An isoleucine in a loop near the N terminus of the target, a VOC domain-containing protein, offers a hydrophobic side chain for a binder to close around. The site continues across neighbouring loops and the strands of the target's sheet, and the binder is a 66-residue miniprotein. The structures and binding effects described here are computed, so they are informed guesses and not measurements.

Target sequence: MTDSQPGDLRRTQTEIPADVADIPADPDMPPVRPGMFLLELVPVPVEDIDRAKAFYAALGFHPDVDVRPADGVRIVQFTPPGSACSIVLSEGVPSLDMPVGTLRGLHLVVSDIEQARATFIERGADVGPVEDLGGVFYAAFADPDGNTWTLQHMPWRT

Starting binder sequence: MSEGIVILVAISRYNGYARLRIYIFEDNDLIAVLRFRSQREAVEQLEDLKEKFKDAEVEVVEYDSD

In silico complex, binder last:
Amino acid sequence: MTDSQPGDLRRTQTEIPADVADIPADPDMPPVRPGMFLLELVPVPVEDIDRAKAFYAALGFHPDVDVRPADGVRIVQFTPPGSACSIVLSEGVPSLDMPVGTLRGLHLVVSDIEQARATFIERGADVGPVEDLGGVFYAAFADPDGNTWTLQHMPWRT
Amino acid sequence: MSEGIVILVAISRYNGYARLRIYIFEDNDLIAVLRFRSQREAVEQLEDLKEKFKDAEVEVVEYDSD
Repeated sequence: MTDSQPGDLRRTQTEIPADVADIPADPDMPPVRPGMFLLELVPVPVEDIDRAKAFYAALGFHPDVDVRPADGVRIVQFTPPGSACSIVLSEGVPSLDMPVGTLRGLHLVVSDIEQARATFIERGADVGPVEDLGGVFYAAFADPDGNTWTLQHMPWRT
Repeated sequence: MSEGIVILVAISRYNGYARLRIYIFEDNDLIAVLRFRSQREAVEQLEDLKEKFKDAEVEVVEYDSD
């Protein structure tokens, strides 16, 4: 059972509420077709899960879940807007246990590097300078535990 | 037989959409994250999982993420 604030969890039960069946499903889930294999979950190793949760939420990652299925076990999942791939922060989940802060070079593709950089800085990330590599633009940041991300802007995709 | 299985259904409500995911834990390890193209699929899969894992702990949680 989760130990969450009232604003994080509306109710707990054993059945899917009937009114949920009529709510449209998330449009950001593409079909899986022959020959595809989709990357949909990336574990991100963090020391302080509440601190990391606050960081990713502030940046605008969509919160999917924050649950404690057992004592000492917790997962917090986010999905970047528009992405079919999610990240998961965890505590006490053996298959997801990695040295804290060791992920490098996770990419977030954005439509405007200067706007995205300014927005992420406003939201609490320490985003480095924009680099121009032959008309493709990059800016790097790290989460509080040292996992690194790259904002990337490919002008031809907008 | 299904001892140590926890089935968590997470419902995240978001700007007129609901995102349902089913998380299956076995002995504290996350062994599956299920995604659905419709809420009806999620309801059907939950019922099927309950039948397959009759002793599993099942919990449905809702989030309002606006």

Each mutant is compared with the parent sequence, the best design up to that point. Swaps always refer to the binder.

## Mutant A42L

A42L, in the binder's helix, is predicted to stabilize the complex. Alanine only grazes the target's loop isoleucine, I16, whereas leucine is long enough to pack against it. The binder's V9 and L20 lose their contacts with I16, but the larger hydrophobic side chain plausibly covers it better. This mutant becomes the parent sequence.

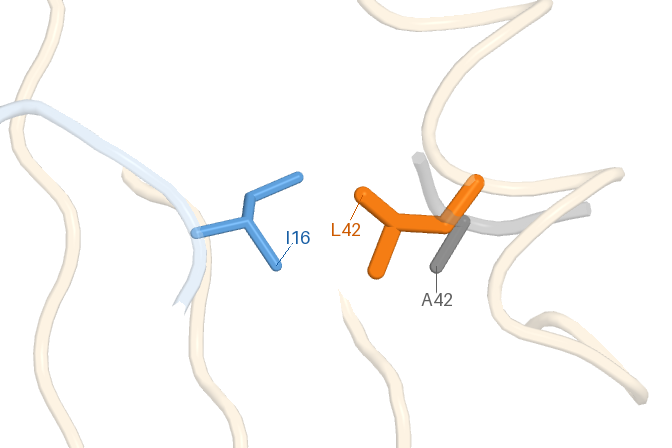
The A42L swap beside target I16, with the old side chain in gray, the new one in orange and the target in blue. Throughout, dashed lines are the polar contacts of just the one model drawn; the description keeps to bonds found in a majority of the models.

## Mutant R13D/R21K

The predicted effect of R13D/R21K is negative. In the binder's first strand, R13 forms a salt bridge with target D19 and packs against target I23, although it lies near the like-charged target R10. Aspartate gives up the bridge and scarcely reaches I23. In the second strand, K21 keeps the salt bridge to target D64 but loses arginine's packing there. The charge reversal is the likelier cause, though the two effects cannot be separated. Neither swap is kept.

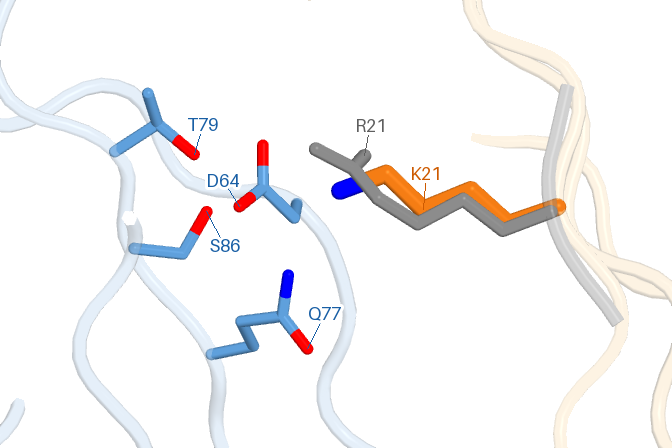
The R21K swap with target D64, Q77, T79 and S86.

## Mutant L46F/E59Q

L46F/E59Q brings a predicted gain. On the helix, L46 hardly touches target I16, while the broader phenylalanine packs against it. In the fourth strand, E59 rests on target T12, whereas Q59 hydrogen-bonds to the backbone of target P69. The binder's L8 also packs on P69, and its V43 on I16. Fuller burial of the isoleucine, the new hydrogen bond or both could be responsible. Both swaps join the parent sequence.

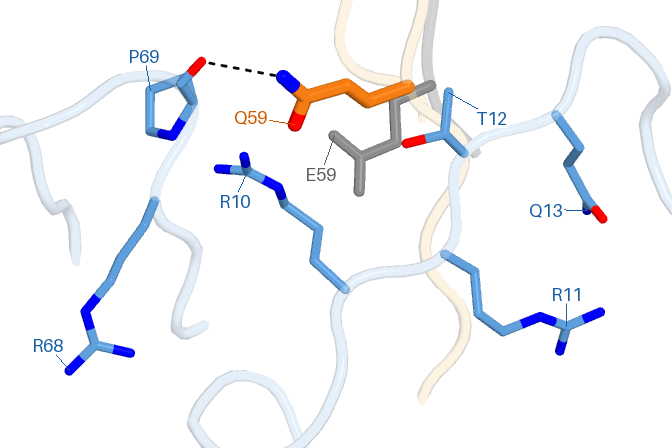
The E59Q swap with target R10 to Q13, R68 and P69.

## Mutant R21F/Y63M

R21F/Y63M is predicted to boost binding. F21 still packs against target D64 but cannot form arginine's salt bridge, which suggests that this charge pair is dispensable. In the fourth strand, M63 keeps tyrosine's contact with target V65 and trades a hydrogen bond to the backbone of target D66 for packing on that residue. Nonpolar side chains may fit this stretch of target strand well, though neither swap is tested alone. Both are carried forward.

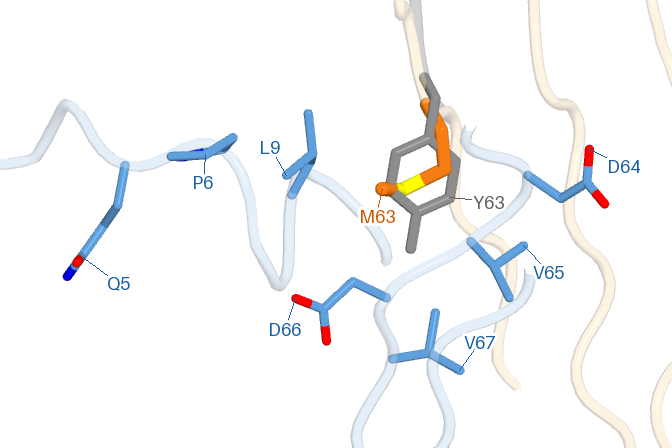
The Y63M swap with target L9 and D64 to V67.

## Mutant A10V

A10V, in the first strand, is predicted to destabilize the complex. Valine packs against target V65, which alanine only brushes. However, the binder's L8 loses its contact with target P69, and its R13 comes near the like-charged target R10. The branched side chain may shift the strand, gaining one contact at the expense of a more useful one. Alanine stays.

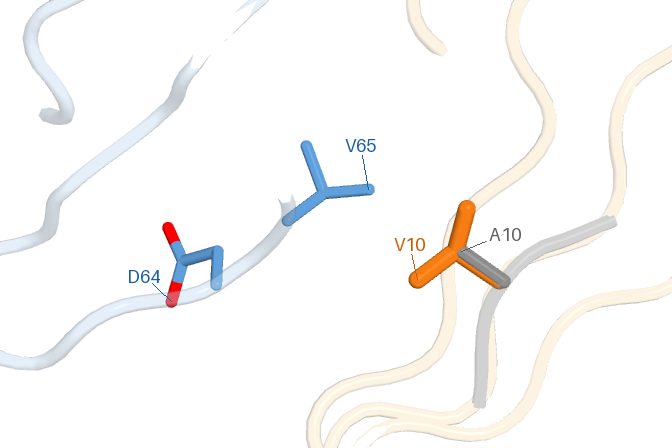
The A10V swap with target D64 and V65.

## Mutant R37K/V43S

R37K/V43S leaves predicted binding about the same. In a binder loop, lysine packs on target M29 just as arginine does. On the helix, serine gives up most of valine's contact with target I16, perhaps at little cost because the binder's L42 and F46 already cover it. The parent sequence is retained.

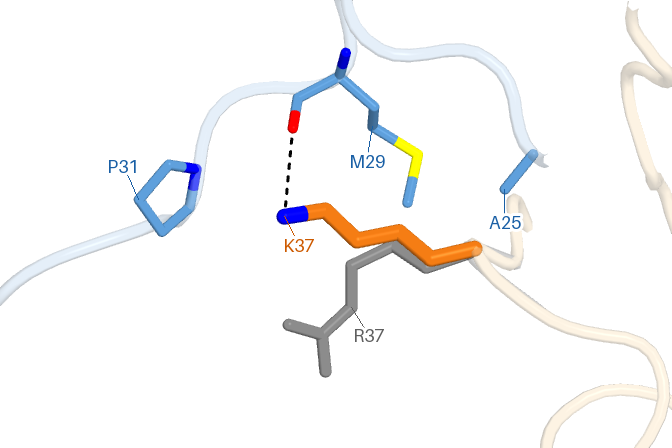
The R37K swap with target A25, M29 and P31.

## Mutant D64G

D64G has a neutral predicted effect. The binder's D64, at the end of the fourth strand, has no lasting contact with the target. Glycine makes a backbone hydrogen bond with target D8, but a bond at the flexible edge of an interface may be worth little. The swap is not adopted.

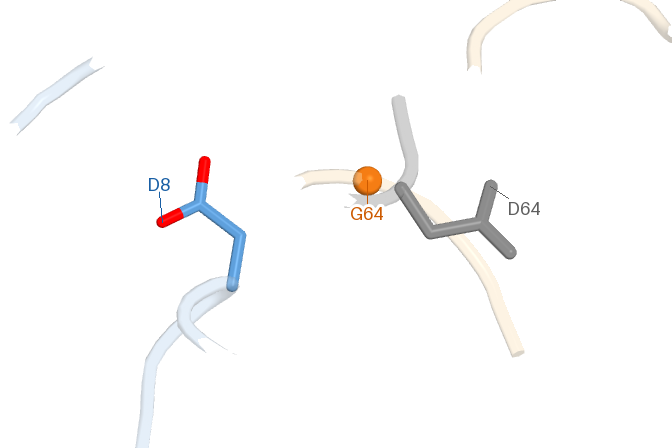
The binder's D64G swap beside target D8.

## Mutant R37K

On its own, R37K produces no appreciable predicted change. Both residues lie against target M29, presumably through the hydrocarbon stretch they share, so arginine's guanidinium group seems unnecessary here. The parent sequence keeps R37.

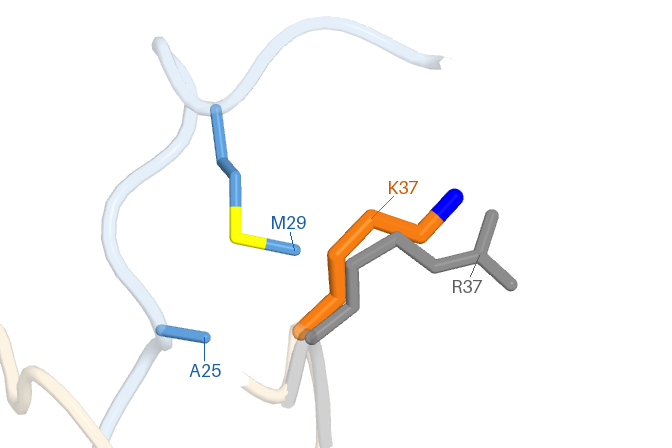
The R37K swap with target A25 and M29.

## Mutant V43S

Predicted binding also holds steady with V43S alone. Serine again barely reaches target I16, and the binder's V9 loses its contact there too. Since each half of R37K/V43S is neutral, that mutant was evidently not hiding a gain cancelled by a loss. V43 remains.

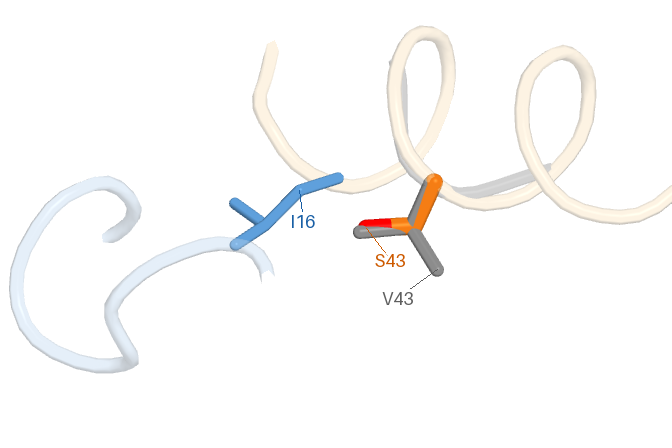
The V43S swap beside target I16.

## Mutant E57S

E57S is predicted to make little difference. This fourth-strand glutamate only skims target P69, and serine makes no persistent contact. There is apparently little to lose at this position, and the swap is set aside.

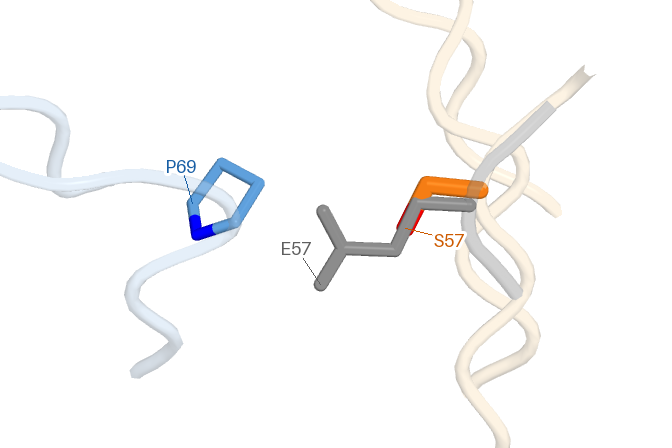
The E57S swap beside target P69.

## Mutant A10V/D66N

A10V/D66N gives a predicted loss. The binder's last residue has no stable target contact as either aspartate or asparagine. V10 again packs on target V65, and the binder's L8 again loses target P69. Because A10V alone behaves the same way, it is the probable cause. Both swaps are dropped.

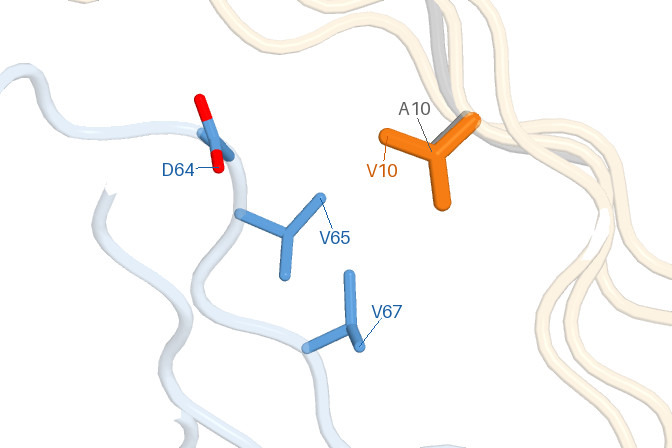
The A10V swap with target D64, V65 and V67.

## Mutant F36H

With F36H, the predicted stability of the complex is essentially unchanged. Both rings, in the third strand, make only glancing contact with target M29, so the more polar histidine probably alters little at the interface. Phenylalanine is retained.

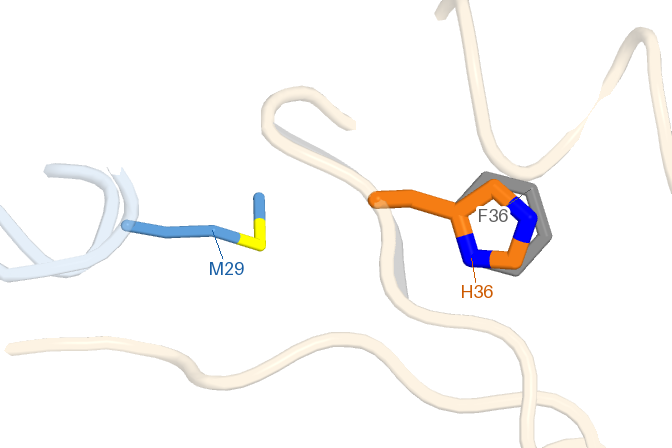
The F36H swap beside target M29.

## Mutant E62L

E62L yields neither a clear predicted gain nor a loss. In the fourth strand, E62 packs on target P17 but lies near the like-charged target D19. Leucine removes that repulsion, yet only brushes P17 and the target's L9, R10, R11 and V20. The binder's V43 also loses target I16. Relief of repulsion and looser packing may offset each other, and E62 stays.

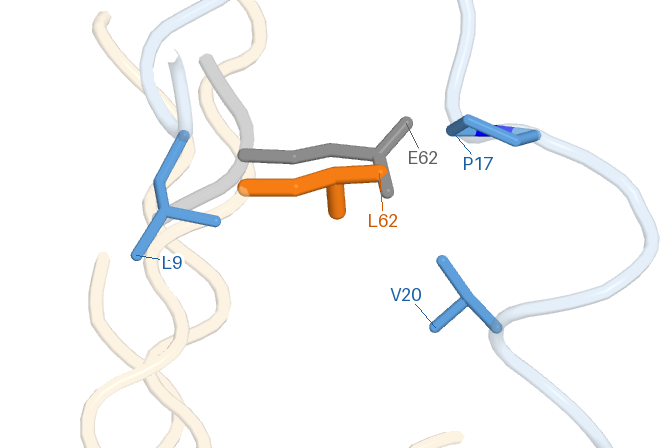
The E62L swap with target L9, P17 and V20.

## Mutant V6I/D64G

The predicted effect of V6I/D64G is negligible. In the first strand, isoleucine packs on target P69, which valine only grazes. G64 this time barely meets target D8, so its earlier hydrogen bond looks unreliable. The contacts do not explain why the added packing brings no benefit. Neither swap is kept.

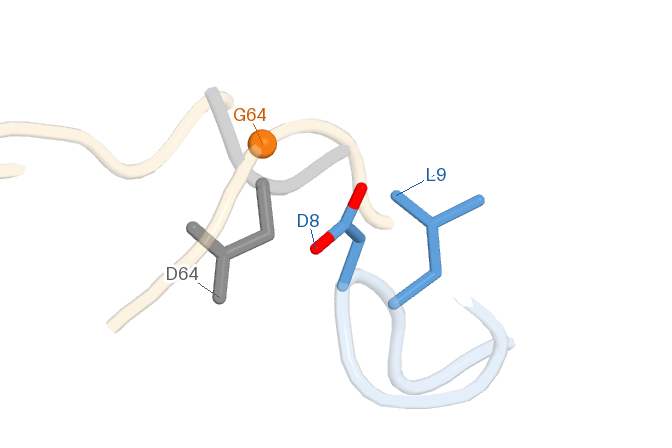
The binder's D64G swap with target D8 and L9.

## Mutant V33A

V33A leaves the predicted complex about as stable as before. This third-strand valine lightly touches target L41 and Q77, and alanine retains only the slight contact with L41. Nearby, the binder's Y23 loses packing on Q77, while its F21 and F25 gain packing on target V65 and V73. These small adjustments may balance, and the parent sequence stands.

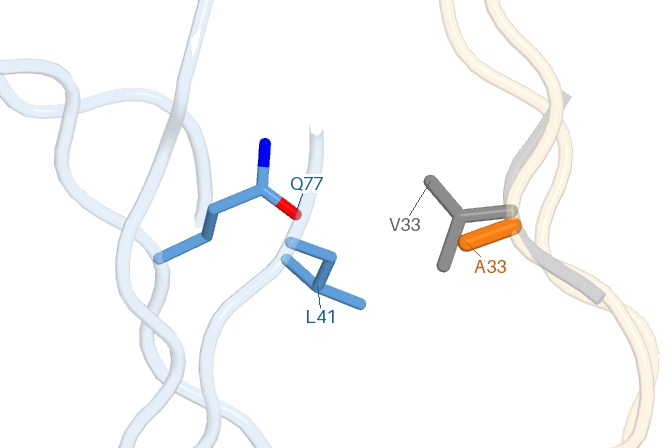
The V33A swap with target L41 and Q77.

## Mutant L8Q/L42Y

L8Q/L42Y is predicted to diminish binding sharply. In the first strand, L8 packs on target V67 and P69, while glutamine keeps only V67 and brings a polar amide to a nonpolar patch. Losing P69 echoes both A10V mutants. On the helix, Y42 still packs on target I16, but its larger ring and hydroxyl may fit less well than leucine. Either swap could contribute, and both are discarded.

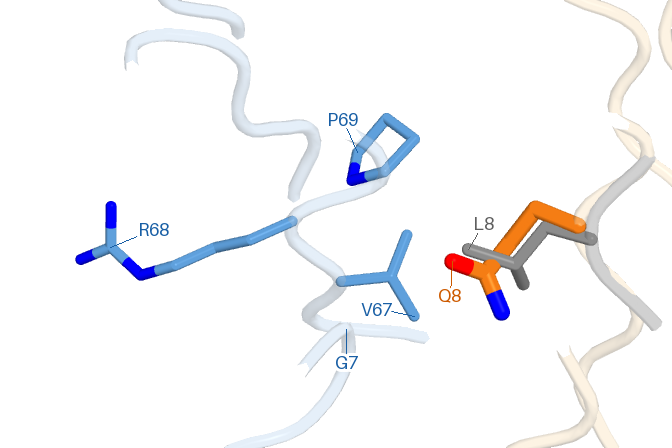
The L8Q swap with target G7, V67, R68 and P69.

## What the target asks of a binder

The best design carries R21F/A42L/L46F/E59Q/Y63M. It is predicted to bind far better than the starting design, and its interface is modelled with confidence.

Final binder sequence: MSEGIVILVAISRYNGYARLFIYIFEDNDLIAVLRFRSQRELVEQFEDLKEKFKDAEVQVVEMDSD

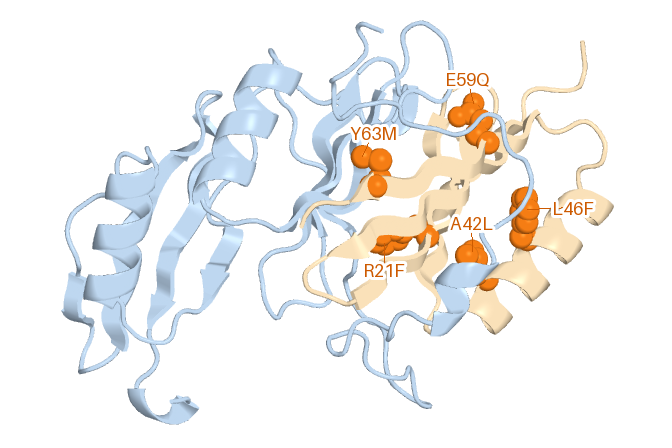
The final complex, with the target in pale blue, the binder in pale orange and the side chains that differ from the start as orange spheres.

The predictions favor hydrophobic cover for target I16. Leucine at binder position 42 has the clearest support, with phenylalanine at 46 favored in combination with Q59, while position 43 tolerates serine. Along the target's D64 to P69 stretch, they favor leucine at binder position 8, a small residue at 10, the nonpolar pair F21 and M63, and a glutamine at 59 that can hydrogen-bond to the backbone.

Polar contacts surround this packing. The binder's R13 pairs with target D19, its R19 with target D26 and D64, and its R35 with target E40. Its Y23 and D29 hydrogen-bond to target Q77 and S95, respectively. Of these binder residues only R13 is varied, so the importance of the others rests on the modelled structure.

The swaps tried at binder positions 6, 33, 36, 37, 57, 62 and 64 offer no predicted advantage. The predictions argue against valine at 10, against R13D/R21K with its acid in place of the partner for target D19, and most strongly against L8Q/L42Y, which replaces leucines on both hydrophobic patches with more polar side chains.